# Nanobody designs against the nitrite reductase (NADH) small subunit

Target, the nitrite reductase (NADH) small subunit from Mycobacteriaceae: MTLLNDVKTWTTACRYDFLIPNRGVGVLLPDGAQAALFRLDDGTVHAVGNIDPFSGAAVMSRGIVGDRGGRATVQSPIKKQAFALDDGTCLDDPDHSLPVYETRITPDGEVQLAS

Starting nanobody, numbered sequentially along the chain: QVQLVESGGGLVQAGGSLRLSCAASGFLSNVIAMAWYRQAPGKEREWVAAITIIDGEIRYADSVKGRFTISRDNAKNTVYLQMNSLKPEDTAVYYCNVLKTDPDYFQPRYWGQGTQVTVSA

All structures and outcomes here were predicted by computation, and none was measured.

## Around target Y16 and I105

The first step combined T52I in the binder's CDR2 with F106Y in CDR3. T52 had rested against target Y16, while F106 only grazed target T103. The pair scored above the start and became the working design. I52 stayed on Y16, whose ring may suit a more hydrophobic neighbour, and binder E57 gained a salt bridge to target R39. Y106 made only glancing contacts, but neither replacement was tested alone.

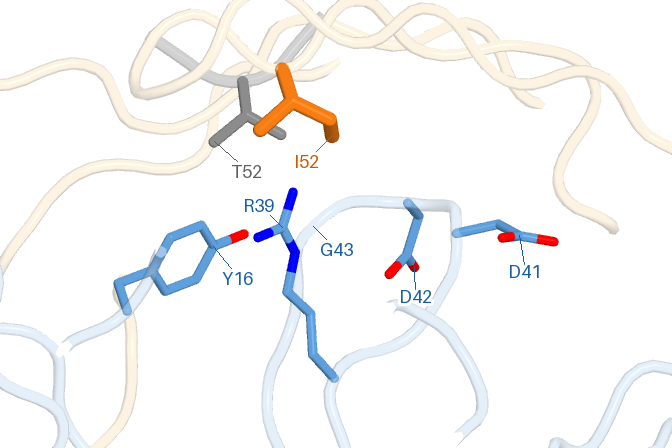
T52I near target Y16 and R39, with the old side chain gray, the new one orange and target residues blue. Here and below, any dashes link polar atoms that lie close in one sampled model; the text counts only contacts that most of the models share.

Next came I54L, T101L and P108K. Binder I54 had touched target Y16, T101 had lain along target I105, T106 and P107, and P108 had no stable partner. This variant scored far above the working design and took its place. L54 remained on Y16, L101 met I105, and K108 made no lasting contact. Binder Y105 now lay against target R104 and P107 and formed a backbone-to-backbone hydrogen bond with I105, suggesting a better-seated CDR3.

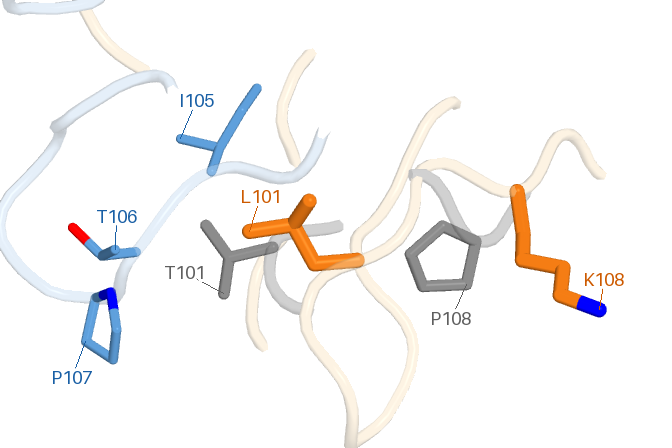
T101L and P108K beside target I105, T106 and P107.

I52Q, L54V and Y105E changed two binder residues on target Y16 and the tyrosine beside target R104. Together they scored far below the working design. Q52 left Y16 to hydrogen-bond with target R39 and the nearby backbone, while V54 stayed. E105 formed a salt bridge with R104 but lost the backbone bond, and binder E57 lost its bridge to R39. The new polar contacts apparently could not repay those losses.

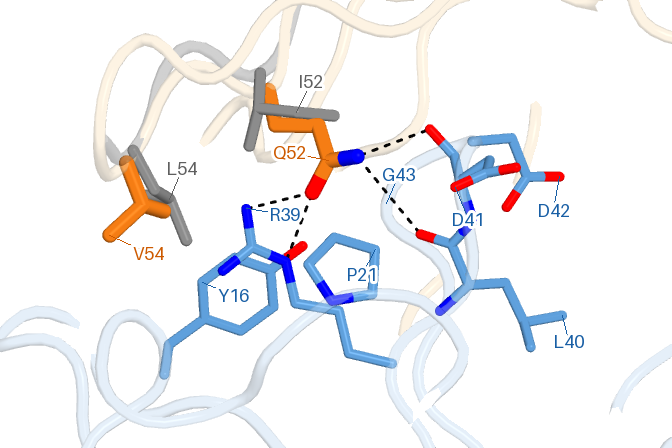
I52Q and L54V with target Y16, R39, L40 and D41.

The following step paired I32T in CDR1, where isoleucine touched target Y16 and I105, with D104S, where aspartate brushed target R104. It scored level with the working design and was not kept. T32 had no steady contact, and S104 still only brushed R104. Binder L54 and Q107 both reached target I105, perhaps making up for the lost isoleucine.

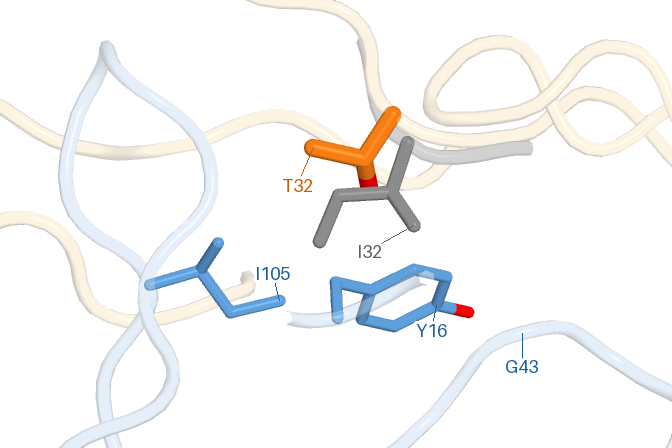
I32T near target Y16, G43 and I105.

## The R39–G43 stretch and the CDR3 contacts

E57R, R59S and L99E replaced the binder's salt-bridge partners for target R39 and D41, along with a leucine resting on target G43. The result scored far below the working design, and no reliable pose emerged. Plausibly, R57 faced a like charge, S59 could not pair with D41, and E99 brought an acid close to target D42.

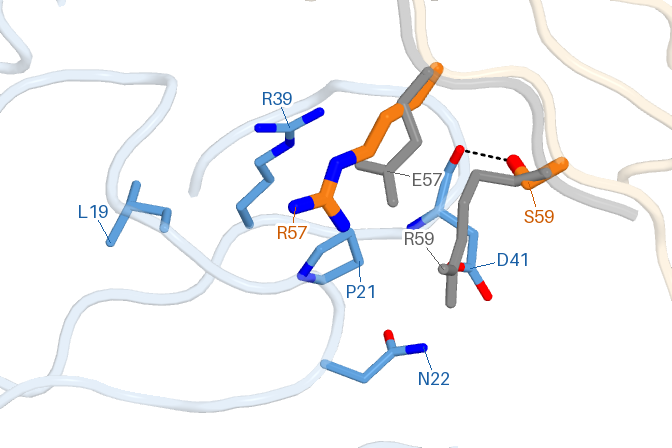
R59S and E57R with target P21, R39 and D41.

L54V returned alongside R59H and Y106V. Binder L54 had touched target Y16, and R59 had contacted target P21 and D41. In the working design, Y106 lay against target W10 and hydrogen-bonded to K8 and E102. This combination scored below it. V54 still reached Y16, but H59 touched D41 without a salt bridge, and V106 barely met the target. Both were probably too short to reproduce the original polar contacts.

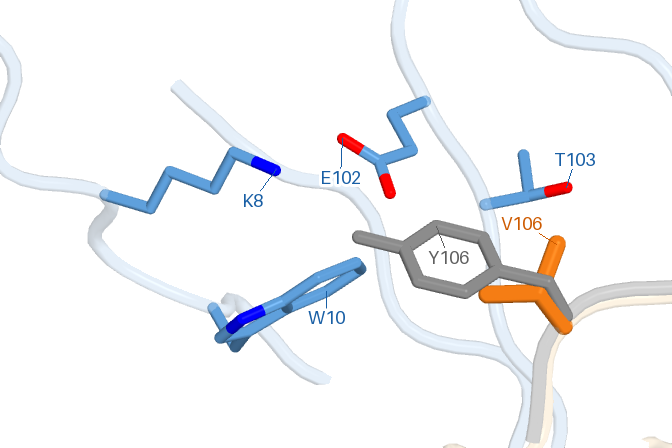
Y106V with target K8, W10, E102 and T103.

Another step made I52F, Y105V and Y106S, altering an isoleucine on target Y16 and the two tyrosines spanning target W10, E102, R104 and P107. It scored far below the working design and could not be docked with confidence. Removing both CDR3 rings may have cost too much surface, or phenylalanine may have crowded position 52.

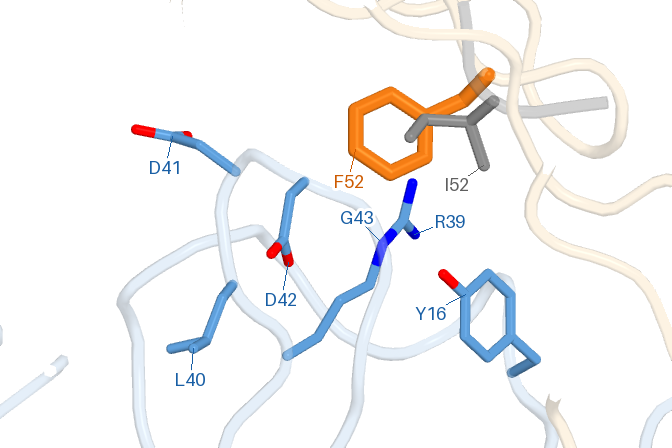
I52F near target Y16, R39 and G43.

L99Y and Q107R both lay in CDR3, where L99 covered target G43 and Q107 hydrogen-bonded to target T103 and the V45 backbone. The pair scored far below the working design, leaving the pose uncertain. Both new side chains were larger, so crowding against this close-fitting surface was a possible cause.

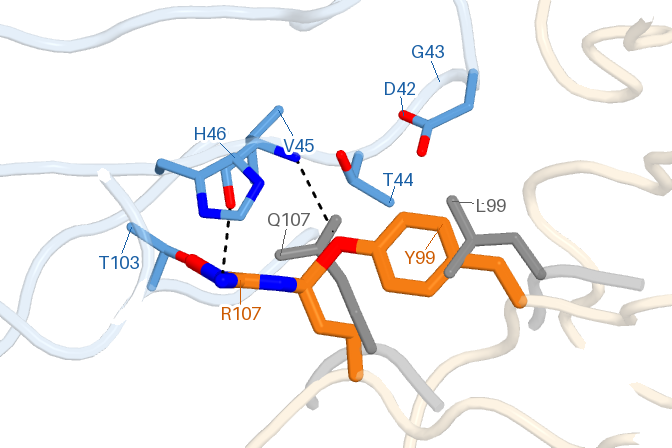
Q107R and L99Y with target G43, T44, V45 and T103.

In CDR2, I52Y, D55N and R59I changed a contact with target Y16 and the salt bridges to target R39 and D41. This variant scored far below the working design, again without a dependable pose. Two charges had gone at once, which could have been enough. An aromatic residue at 52 had also accompanied an earlier drop, though never on its own.

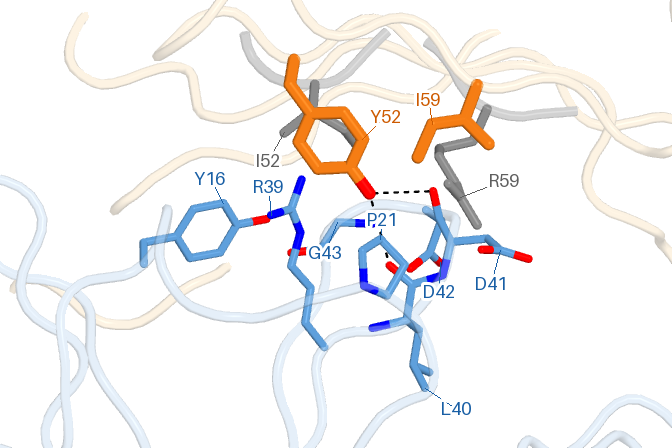
I52Y and R59I with target Y16, P21, R39 and D41.

## The surfaces at target R39 and R104

E57Q, D104S and Y105R were tried together. Binder E57 had paired with target R39, D104 had skimmed target R104, and Y105 had lain along R104 and P107. They scored far below the working design. Q57 lost the salt bridge and S104 had no stable partner, whereas R105 preserved the tyrosine's contacts. Since D104S had been tolerated earlier, the likelier causes were the missing bridge or a positive charge beside R104.

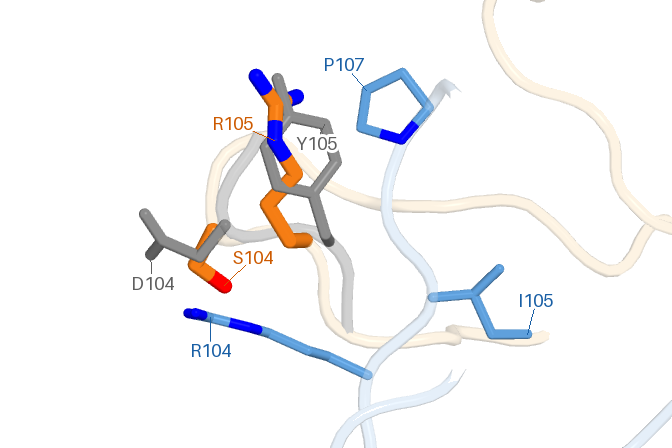
Y105R and D104S beside target R104, I105 and P107.

The next replacements were D55E, L101M and Y106S, at binder residues contacting target R39, I105 and the K8–W10–E102 patch, respectively. The variant scored below the working design. E55 kept the salt bridge and added contact with target Y16 and D17, and M101 stayed on I105. Serine lost the tyrosine's ring contact and hydrogen bonds, making position 106 the most likely source of the decline.

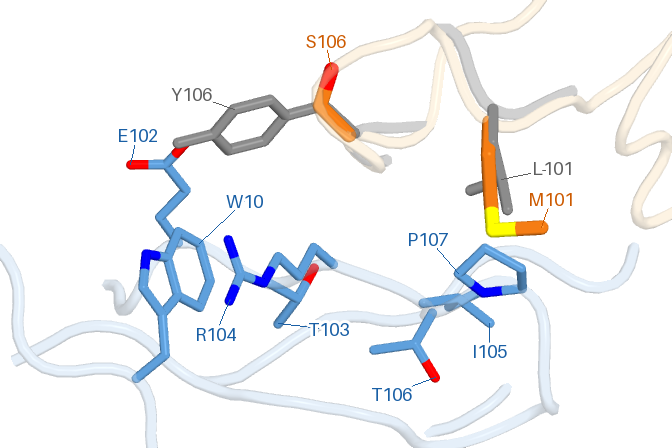
Y106S and L101M with target W10, E102, T103 and I105.

D55W, L99E and Y105H replaced an acid paired with target R39, the leucine over target G43 and the tyrosine along target R104. The combination scored far below the working design and gave no trustworthy pose. Tryptophan could not supply the salt bridge, and glutamate at 99 may again have sat badly near target D42. Histidine's part was unclear.

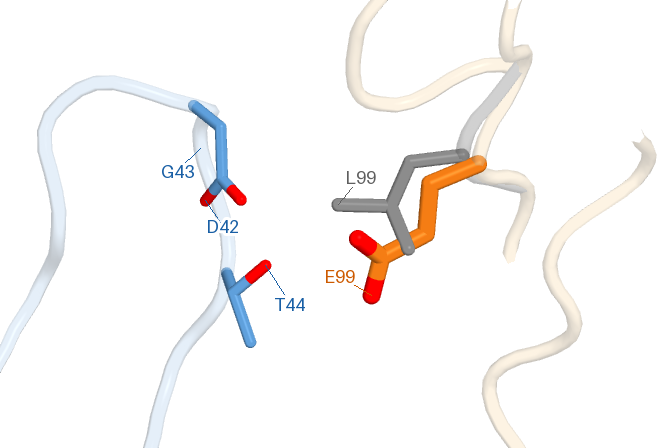
L99E near target D42, G43 and T44, with the variant laid onto the working design's pose.

D104E and Y105Q changed the two binder residues beside target R104, of which Y105 also touched P107 and bonded to the I105 backbone. They scored about even with the working design, which stayed in place. E104 remained peripheral, and Q105 retained the tyrosine's contacts. The ring therefore seemed dispensable here, as fits a hydrogen bond made through the main chain.

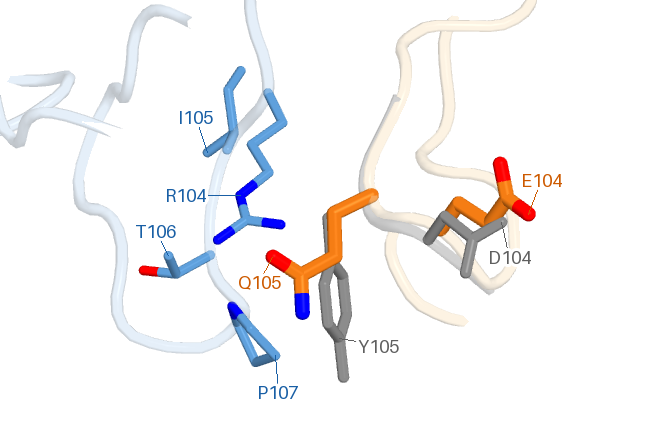
Y105Q and D104E beside target R104, I105 and P107.

## Target D42–V45 and the flanking patches

Q107L and R109N replaced a polar pair in CDR3. Q107 had bonded to target V45 and T103, while R109 had formed a salt bridge with target D42 and a hydrogen bond with T44. This step scored far below the working design. The nanobody adopted a different pose, with L107 against target A13, C14 and V25 and N109 hardly engaged. The original pair had probably helped fix its orientation.

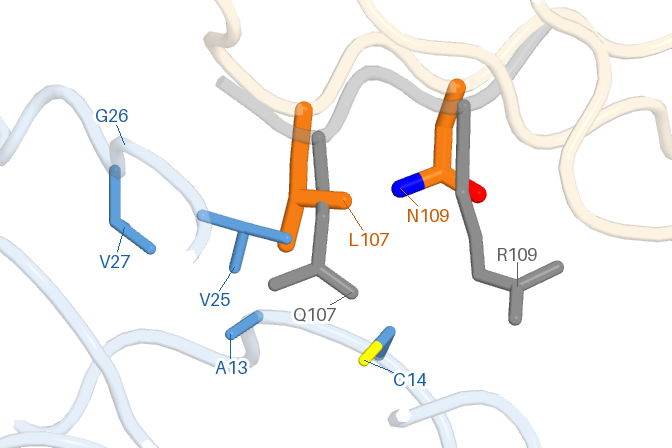
Q107L and R109N near target A13, C14, V25 and G26, with the old binder laid onto the new pose.

L54V, D55E and L99P altered the binder's contacts with target Y16, R39 and G43. The variant scored far below the working design. V54 and E55 kept their partners, but P99 shifted to target T44, and framework residues E44 and W47 lost contact with target G70 and D42. The other two replacements had each appeared in milder declines, so proline's backbone restriction was the leading suspect.

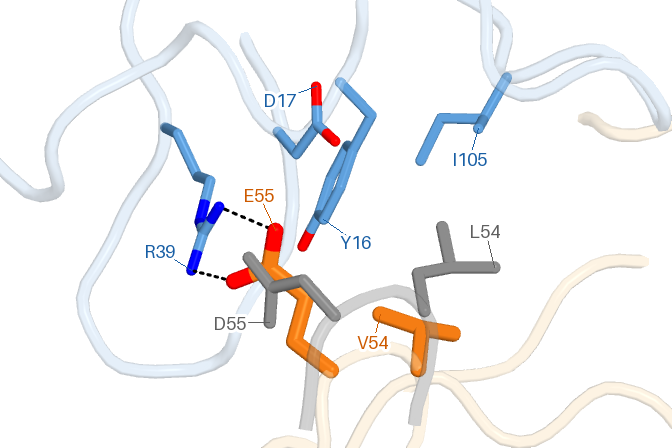
D55E and L54V with target Y16, D17 and R39.

L54F, L99Q and Y106R changed residues resting on target Y16, G43 and W10, respectively. They scored far below the working design. F54 stayed on Y16, Q99 hydrogen-bonded to the target's T44 backbone, and R106 formed a salt bridge with target E102. However, R106 lacked the bond to target K8, binder R109 lost some of its contact with target D42, and I32 left Y16. Those disturbances may have outweighed the new bonds.

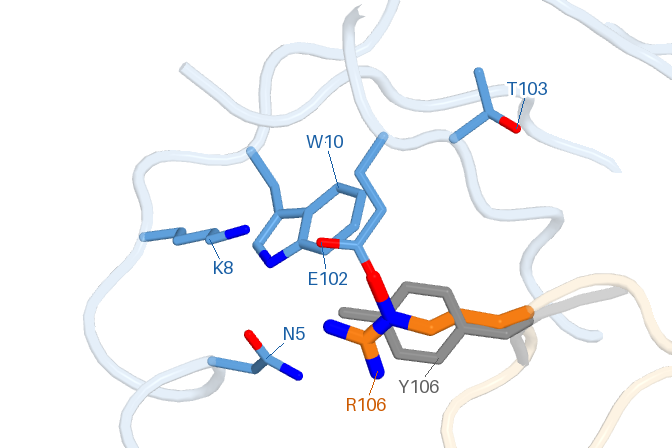
Y106R with target K8, W10 and E102.

## What the target wants

The best design came from the second step, carried T52I, I54L, T101L, F106Y and P108K, and scored far above the start with a confidently predicted interface.

Final nanobody: QVQLVESGGGLVQAGGSLRLSCAASGFLSNVIAMAWYRQAPGKEREWVAAIIILDGEIRYADSVKGRFTISRDNAKNTVYLQMNSLKPEDTAVYYCNVLKLDPDYYQKRYWGQGTQVTVSA

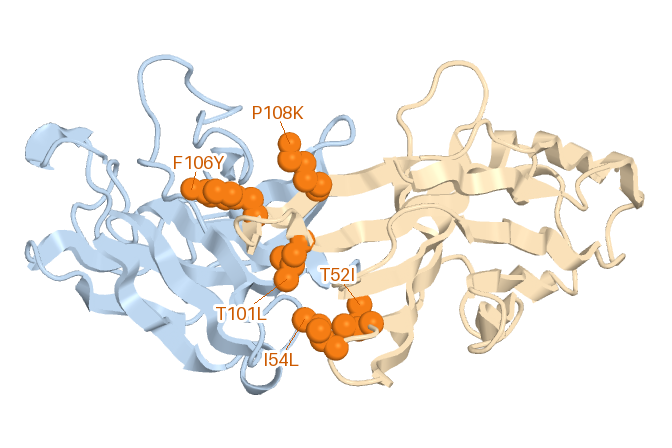
The final complex, with the target pale blue, the binder pale orange and side chains differing from the start as orange spheres.

The predictions favored complementary charges around target R39, D41 and D42: acids at binder 55 and 57, and arginines at 59 and 109. Framework Y37 and W47 also met this stretch and were never varied. Aliphatic residues suited the neighbouring surfaces, with I52 and L54 on target Y16, L99 on G43 and L101 on I105.

In CDR3, the predictions favored Y106 for its ring against target W10 and its hydrogen bonds to K8 and E102, and Q107 for its bonds to target V45 and T103. Binder 105 could be tyrosine or glutamine, both keeping the backbone bond to target I105. Positions 32 and 104 appeared tolerant.

The predictions argued against removing the salt bridges, replacing L99, shrinking Y106, placing a charge at 105, or putting an aromatic residue at 52. Because every step combined replacements, these preferences were inferences from groups of changes.